The target is a surface-adhesin E family protein from Paraburkholderia, possibly a single domain of it: MKGIFVAAIAASTMLTCTVAHADTWGKIIDLNDSVTYVRFPAPTFSVQPIKIWSLQDFKESHLTEGNTWRSRLKLGEYDCANGQTTTKEVIFYEQNMAKGYPVQSMHVDETDAVVPGTLGEAMFKEACKV

The starting binder is a 68-residue minibinder: DREAIKRIIEALRKRFRSSSVRRAFRRIRDSGDGARAARAALQFLRMFPDNFTEAELDEAFRQLEAAR

Backbone model:
């Protein structure tokens, strides 16, 4: 594997494949302080609720109990029939795009109705294609 | 002002349905001095922003920072 990157300089096609692998995140919303991405794809006609990993990438670092973090990884469940979202797990990373050390993780199970104008609505619309 | 901070935190707590999240906000509301409670509430709110509009978050941050 390590020698492949050296050989990729001689083969532009191999370099392109490497970049394509790195694009697993799709941007869904741009906020003043952050950009939120989802990992593609979730099955649209399969078992409810739909589970999706999302990544909120902050433009500035934040401080929590002595640890700095700059991105938030969330596992969400989306109940398209009932208009509900559930936050299952949240993981906070030291650097942008879930890079660096995971400084904190939490099991939450927060279920909420979809509220217009929120990040939760944007996630629900993406998950449920509405 | 310590009572203003408590009112802000209580309003934030009411936005959540999870008993564990609501208990955490209650503990923050009832903790120590107002500056410490405000700092903890700001931290916790950044962890669970999904139910708020950007305007609501901005206002909550401003109110808690001003009261801190």
């Amino acid at each position: 594997m390590k020698g492949i990157f050296v050989a990729a300089i001689a083969a532009s096609t191999m370099l392109t494949c490497t970049v394509a692998h790195a694009d697993t995140w799709g941007k869904i919303i741009d906020l003043n302080d952050s950009v939120t991405y989802v990992r593609f794809p979730a099955p649209t006609f399969s078992v409810q609720p739909i589970k999706i990993w999302s990544l909120q990438d902050f433009k500035e670092s934040h401080l929590t109990e002595g640890n700095t973090w700059r991105s938030r990884l969330k596992l969400g469940e989306y109940d398209c029939a009932n208009g509900q979202t559930t936050t299952k797990e949240v993981i906070f990373y030291e650097q942008n795009m879930a890079k660096g050390y995971p400084v904190q993780s939490m099991h939450v199970d927060e279920t909420d109705a979809v509220v217009p104008g929120t990040l939760g609505e944007a996630m629900f619309k993406e998950a449920c294609k509405v | 002002d310590r009572e203003a901070i408590k009112r802000i935190i209580e309003a934030l707590r009411k936005r959540f349905r999870s008993s564990s999240v609501r208990r955490a906000f209650r503990r923050i509301r009832d903790s120590g001095d107002g500056a410490r409670a405000a700092r903890a509430a700001l931290q916790f709110l950044r962890m669970f922003p999904d139910n708020f509009t950007e305007a609501e978050l901005d206002e909550a941050f401003r109110q808690l920072e001003a009261a801190r």

The site combines aromatic target residues (F58, W69, F92), basic ones (R72, K74), acidic ones (D33, E110, D112) and a helical stretch at L119 and G120. The binder meets it mainly through helix 3 and the following loop. All structures and outcomes here are computed, not measured. Each mutant is compared with the reference, the best design so far.

## Mutant 1: F16N, E54A

F16N and E54A are scored together, and the predicted verdict is a gain. Binder F16 only grazes target D112, and N16 makes no lasting contact. E54 hydrogen-bonds to target N32 but sits near the like-charged D33, whereas A54 lightly touches target L31 and L119. Relief of that repulsion may help, and binder F52 gains a backbone hydrogen bond with L119. Both edits carry forward.

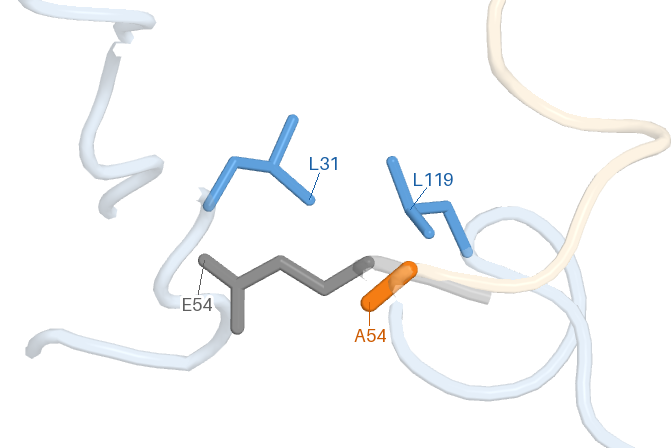
E54A beside target L31 and L119, with the old side chain gray, the new one orange and target residues blue. Each close-up shows one of several predicted models, with close polar atoms joined by dashes; a bond that most other predictions lack is treated as absent in the text.

## Mutant 2: R46M, F52Q

The R46M, F52Q mutant is predicted to bind far more weakly than the reference. R46, in helix 3, rests against target F58 and H62, while loop residue F52 bonds to target L119 through its backbone. The mutant cannot be placed reliably, and either edit could be responsible.

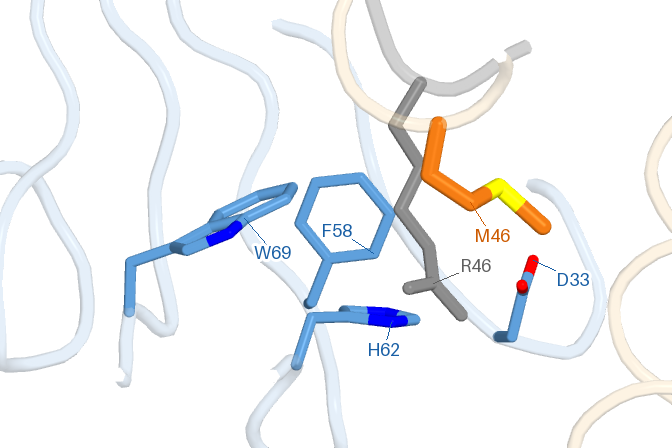
R46M with target D33, F58, H62 and W69.

## Mutant 3: F52M, E65D

Should the binder carry F52M and E65D, its predicted affinity falls sharply. No dependable binding mode emerges. Binder E65, in helix 4, has no persistent target contact to lose, so suspicion falls on F52M, although methionine could in principle make the same backbone bond.

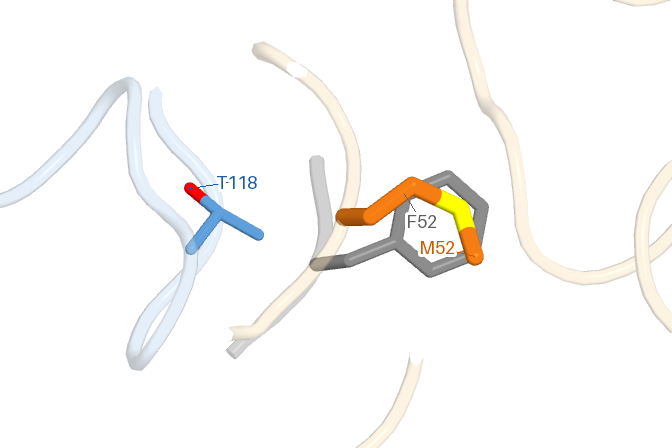
F52M near target T118.

## Mutant 4: D50S, F52S, T53L

In the D50S, F52S, T53L mutant, the modelled interaction is greatly weakened, and its geometry is uncertain. In the reference loop, D50 forms a salt bridge with target K74 and a backbone bond with G120, and T53 lies against target G117. Serine cannot supply that charge, but the loop also loses F52.

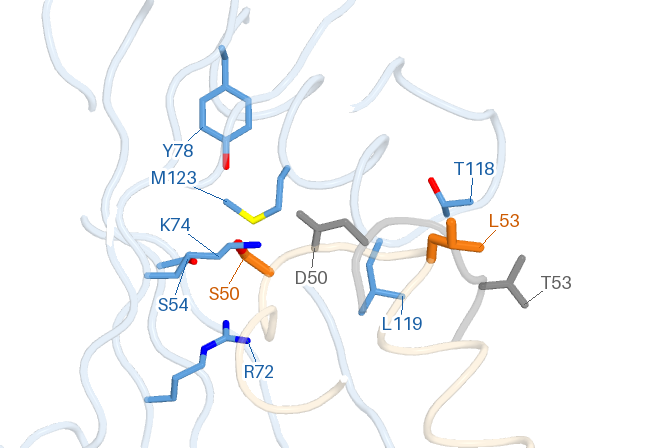
D50S and T53L overlaid on the reference pose, near target R72, K74, T118 and L119.

## Mutant 5: Q43L, R46Y, F52L

For Q43L, R46Y and F52L, the computed verdict is a large loss. The edits remove polar Q43 from beside target T64 and put a rigid ring where R46 meets target F58 and H62. With no trustworthy pose, their effects cannot be separated from that of F52L.

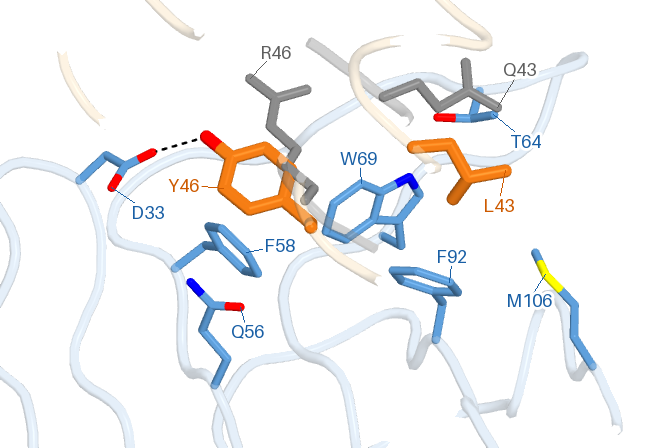
R46Y and Q43L among target F58, T64, W69 and F92.

## Mutant 6: F48Y, D50T, F52M

The F48Y, D50T, F52M mutant is a much weaker predicted binder. It too fails to settle on the target. F48 has no consistent contact in the reference, while D50T removes the charge facing target K74. Mutants 2 through 6 all lose the ring at binder position 52, which suggests that it supports the loop's shape.

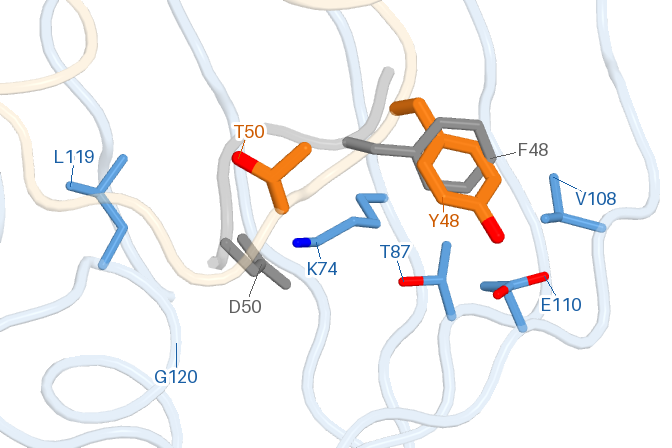
F48Y and D50T overlaid on the reference pose, near target K74, V108, E110 and G120.

## Mutant 7: R46L, F52W, D58N

With R46L, F52W and D58N, affinity is expected to rise. L46 gives up arginine's contacts with target F58 and H62 and just brushes W69. W52 keeps the backbone bond to target L119, consistent with an aromatic ring supporting the loop. N58 still touches target N32, and binder N16, S18 and S19 pick up contacts with target V115, D112 and E110, respectively. No single edit can be credited, and all three join the reference.

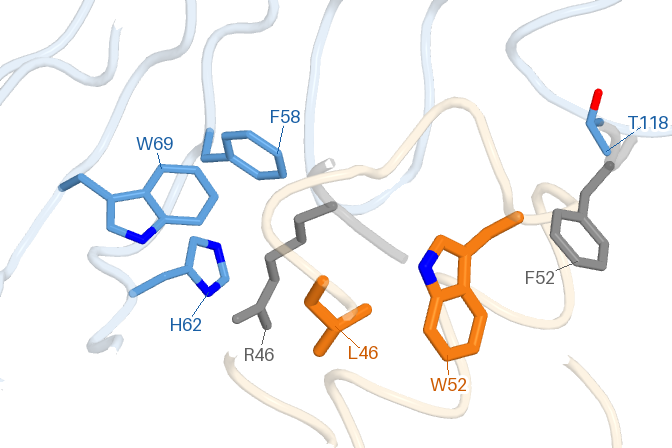
R46L and F52W with target F58, H62, W69 and T118.

## Mutant 8: R39N, Q43M, F48Y

R39N, Q43M and F48Y greatly weaken the computed interaction. Neither residue at 39 holds a target contact. M43 lies against target T64, W69 and F92 but lacks Q43's hydrogen bonds to L63 and T64, and the ring at 48 moves from target M106 to V108. The binder repositions and loses the contacts of N16, S18 and S19, which may outweigh the new packing.

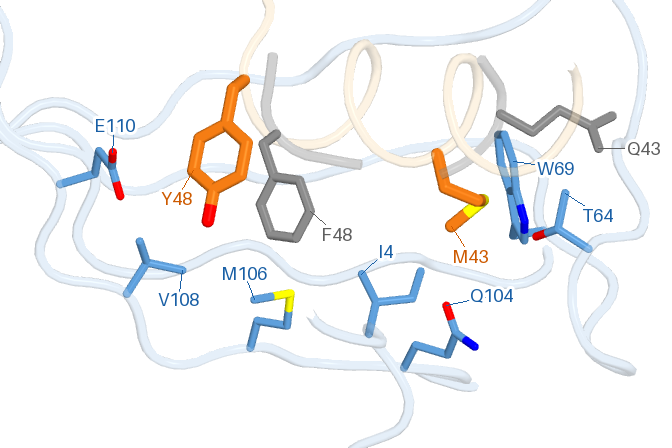
Q43M and F48Y near target T64, W69, M106 and V108, with the old binder overlaid on the new pose.

## Mutant 9: A41L, P49Q

The predicted verdict on A41L with P49Q is a large loss. P49 sits against target Q56 and R72, whereas Q49 hydrogen-bonds to Q56. Position 41, in helix 3, stays out of the interface, and binder N16 and S19 lose contacts. The bulkier leucine might disturb the binder's own packing, but the contacts do not settle the cause.

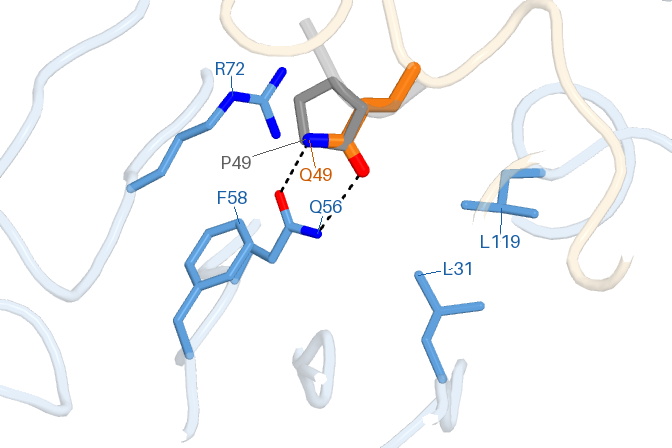
P49Q with target Q56, F58, R72 and L119.

## Mutant 10: M47I, P49L, L57R

The M47I, P49L, L57R mutant is modelled as a far weaker binder. M47 nestles against target T64, F92 and M106, but in the displaced complex I47 meets T87, V108 and E110. L49 touches target F58 and R72, and R57 replaces light contacts with a salt bridge to target D33. These apparently fail to repay the lost contacts of binder N16, S18 and S19.

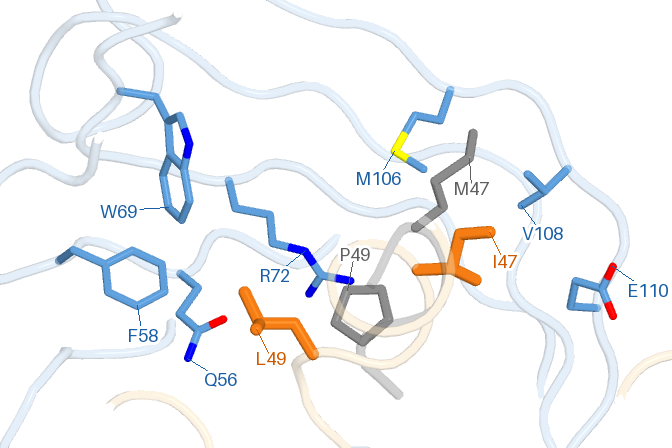
M47I and P49L near target F58, R72, M106 and V108, with the old binder overlaid on the new pose.

## Mutant 11: N58E, F61Y

Should the binder carry N58E and F61Y, its predicted affinity holds about steady. In helix 4, position 58 still touches target N32, and the ring at 61 still meets target D33, F58 and H62. Unchanged partners fit the neutral result, and neither edit is kept.

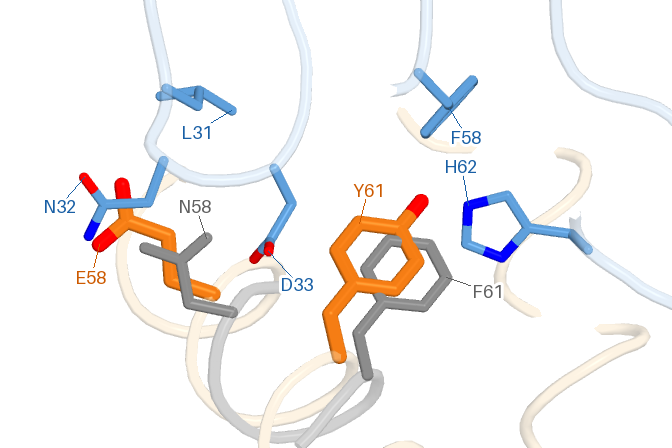
F61Y and N58E with target N32, D33, F58 and H62.

## Mutant 12: R23E, N58D

In the R23E, N58D mutant, the predicted interaction is severely weakened. No credible complex results. R23, in helix 2, forms a salt bridge with target E110, so glutamate there would turn attraction into repulsion. This is the likelier cause, since position 58, beside target N32, has already tolerated both acidic residues.

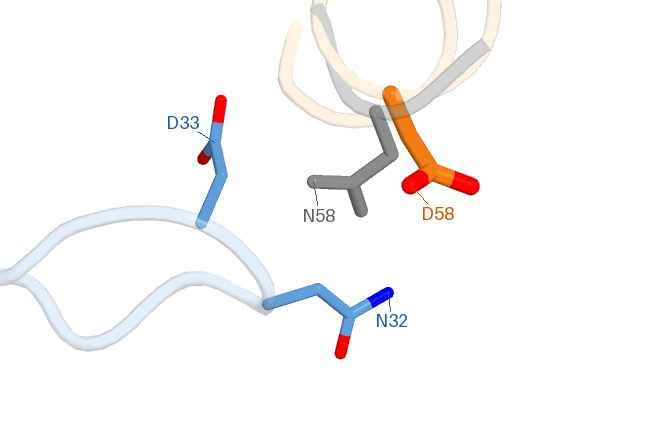
N58D beside target N32 and D33.

## Mutant 13: L46A, P49Q, E65K

For L46A, P49Q and E65K, the computed verdict is a gain. The binder reseats itself. Where L46 only skims target W69, A46 fits against F58, W69 and F92, and its backbone bonds to target R72. The small side chain plausibly lets helix 3 approach more closely.

Q49 hydrogen-bonds to target Q56 and touches L119. It also appears in mutant 9, so its value may depend on the accompanying edits. K65 replaces a like-charge encounter with target E60 by salt bridges to E60 and D33, while binder residues 16 to 18 gather at target E110. All three edits carry forward.

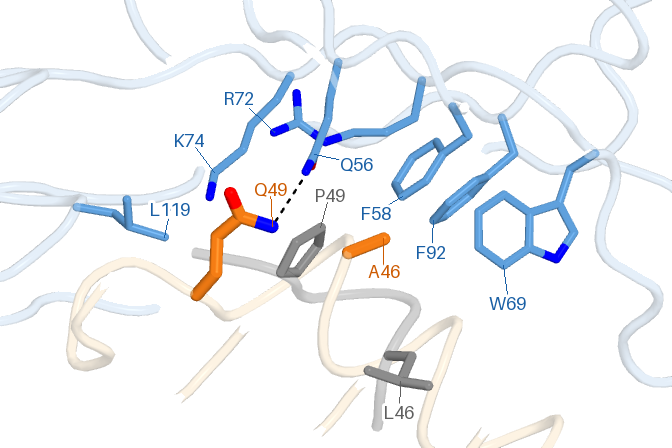
P49Q and L46A with target Q56, F58, W69, R72, F92 and L119.

## Mutant 14: R39K, Q49D, R68Y

The R39K, Q49D, R68Y mutant is a weaker predicted binder. K39 keeps the backbone bond to target T64 but loses contact with L63. D49 trades the bond to target Q56 for salt bridges with R72 and K74. Y68 forfeits arginine's salt bridge to target E60 and hydrogen bond to H62. The new charge pairs apparently do not cover these losses.

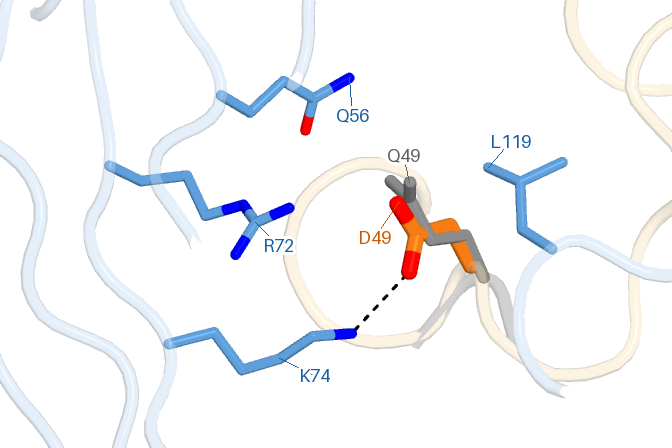
Q49D with target Q56, R72, K74 and L119.

## Mutant 15: S18M, L42S

With S18M and L42S, predicted affinity falls. M18 leans on target E110 but loses the backbone bond that S18 makes there. Position 42 remains in faint contact with target H62 and W69. Binder R36 loses its salt bridge to target E65, and R39 its bond to T64, suggesting a looser helix 3.

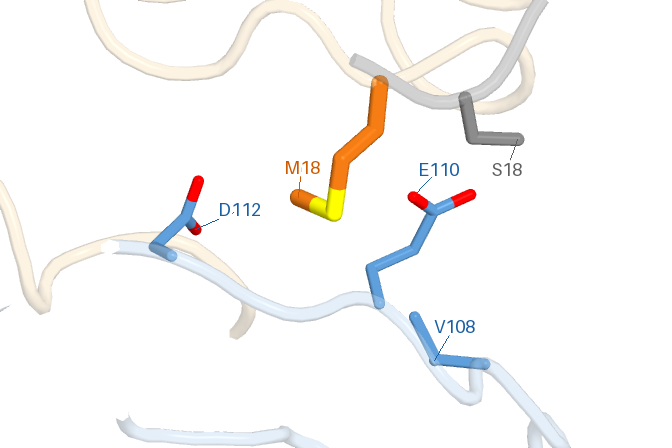
S18M near target V108, E110 and D112.

## Mutant 16: R36Y, A46Y, Q49W

R36Y, A46Y and Q49W greatly weaken the modelled interaction. Y36 reduces the salt bridge with target E65 to a hydrogen bond. Y46 touches target Q56 and F58 but loses W69 and F92. W49 spreads over target I29, L31, T36 and L119, giving up the bond to Q56. The larger rings may cost a close fit and useful polar pairing.

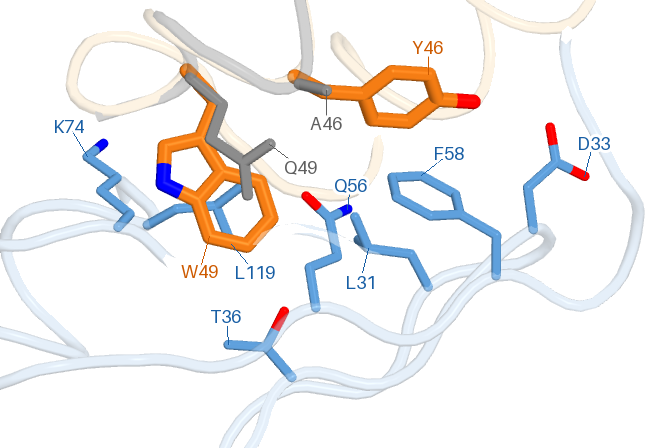
A46Y and Q49W among target L31, T36, Q56, F58 and L119.

## What the target wants

The best design is mutant 13, which has a confidently modelled interface and is predicted to bind far better than the start: DREAIKRIIEALRKRNRSSSVRRAFRRIRDSGDGARAARAALQFLAMFQDNWTAAELNEAFRQLKAAR

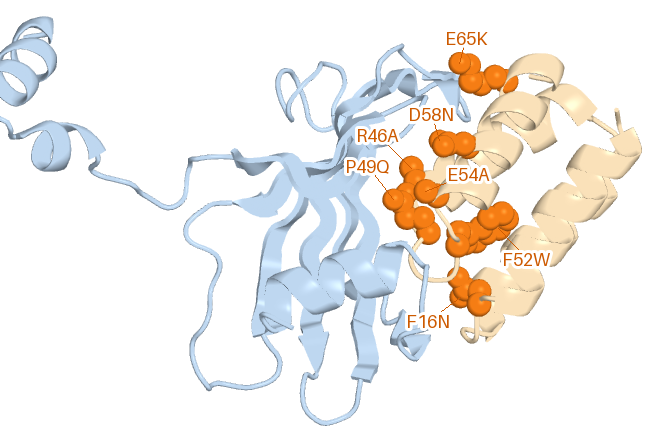
The final complex, with the target pale blue, the binder pale orange and side chains that differ from the start as orange spheres.

The predictions favor a close-fitting helix 3, with small A46 against target F58, W69 and F92, flexible M47 against V90, F92 and M106, and polar Q43 bonding to Q104. In the following loop, they favor Q49 facing target Q56, acidic D50 facing K74, and an aromatic residue at 52, whose backbone bonds to L119.

Around this core, they favor positive charges opposite the target's acids: binder R36 at target E65, K65 at D33 and E60, and R68 at E60. Binder residues 17 and 18 hold target E110 through their backbones, and position 61 accepts phenylalanine or tyrosine.

The predictions argue against losing the ring at 52 or the charge at 50, placing tyrosine at 46, and making position 23 acidic. Because every mutant combines edits, each of these preferences remains an inference.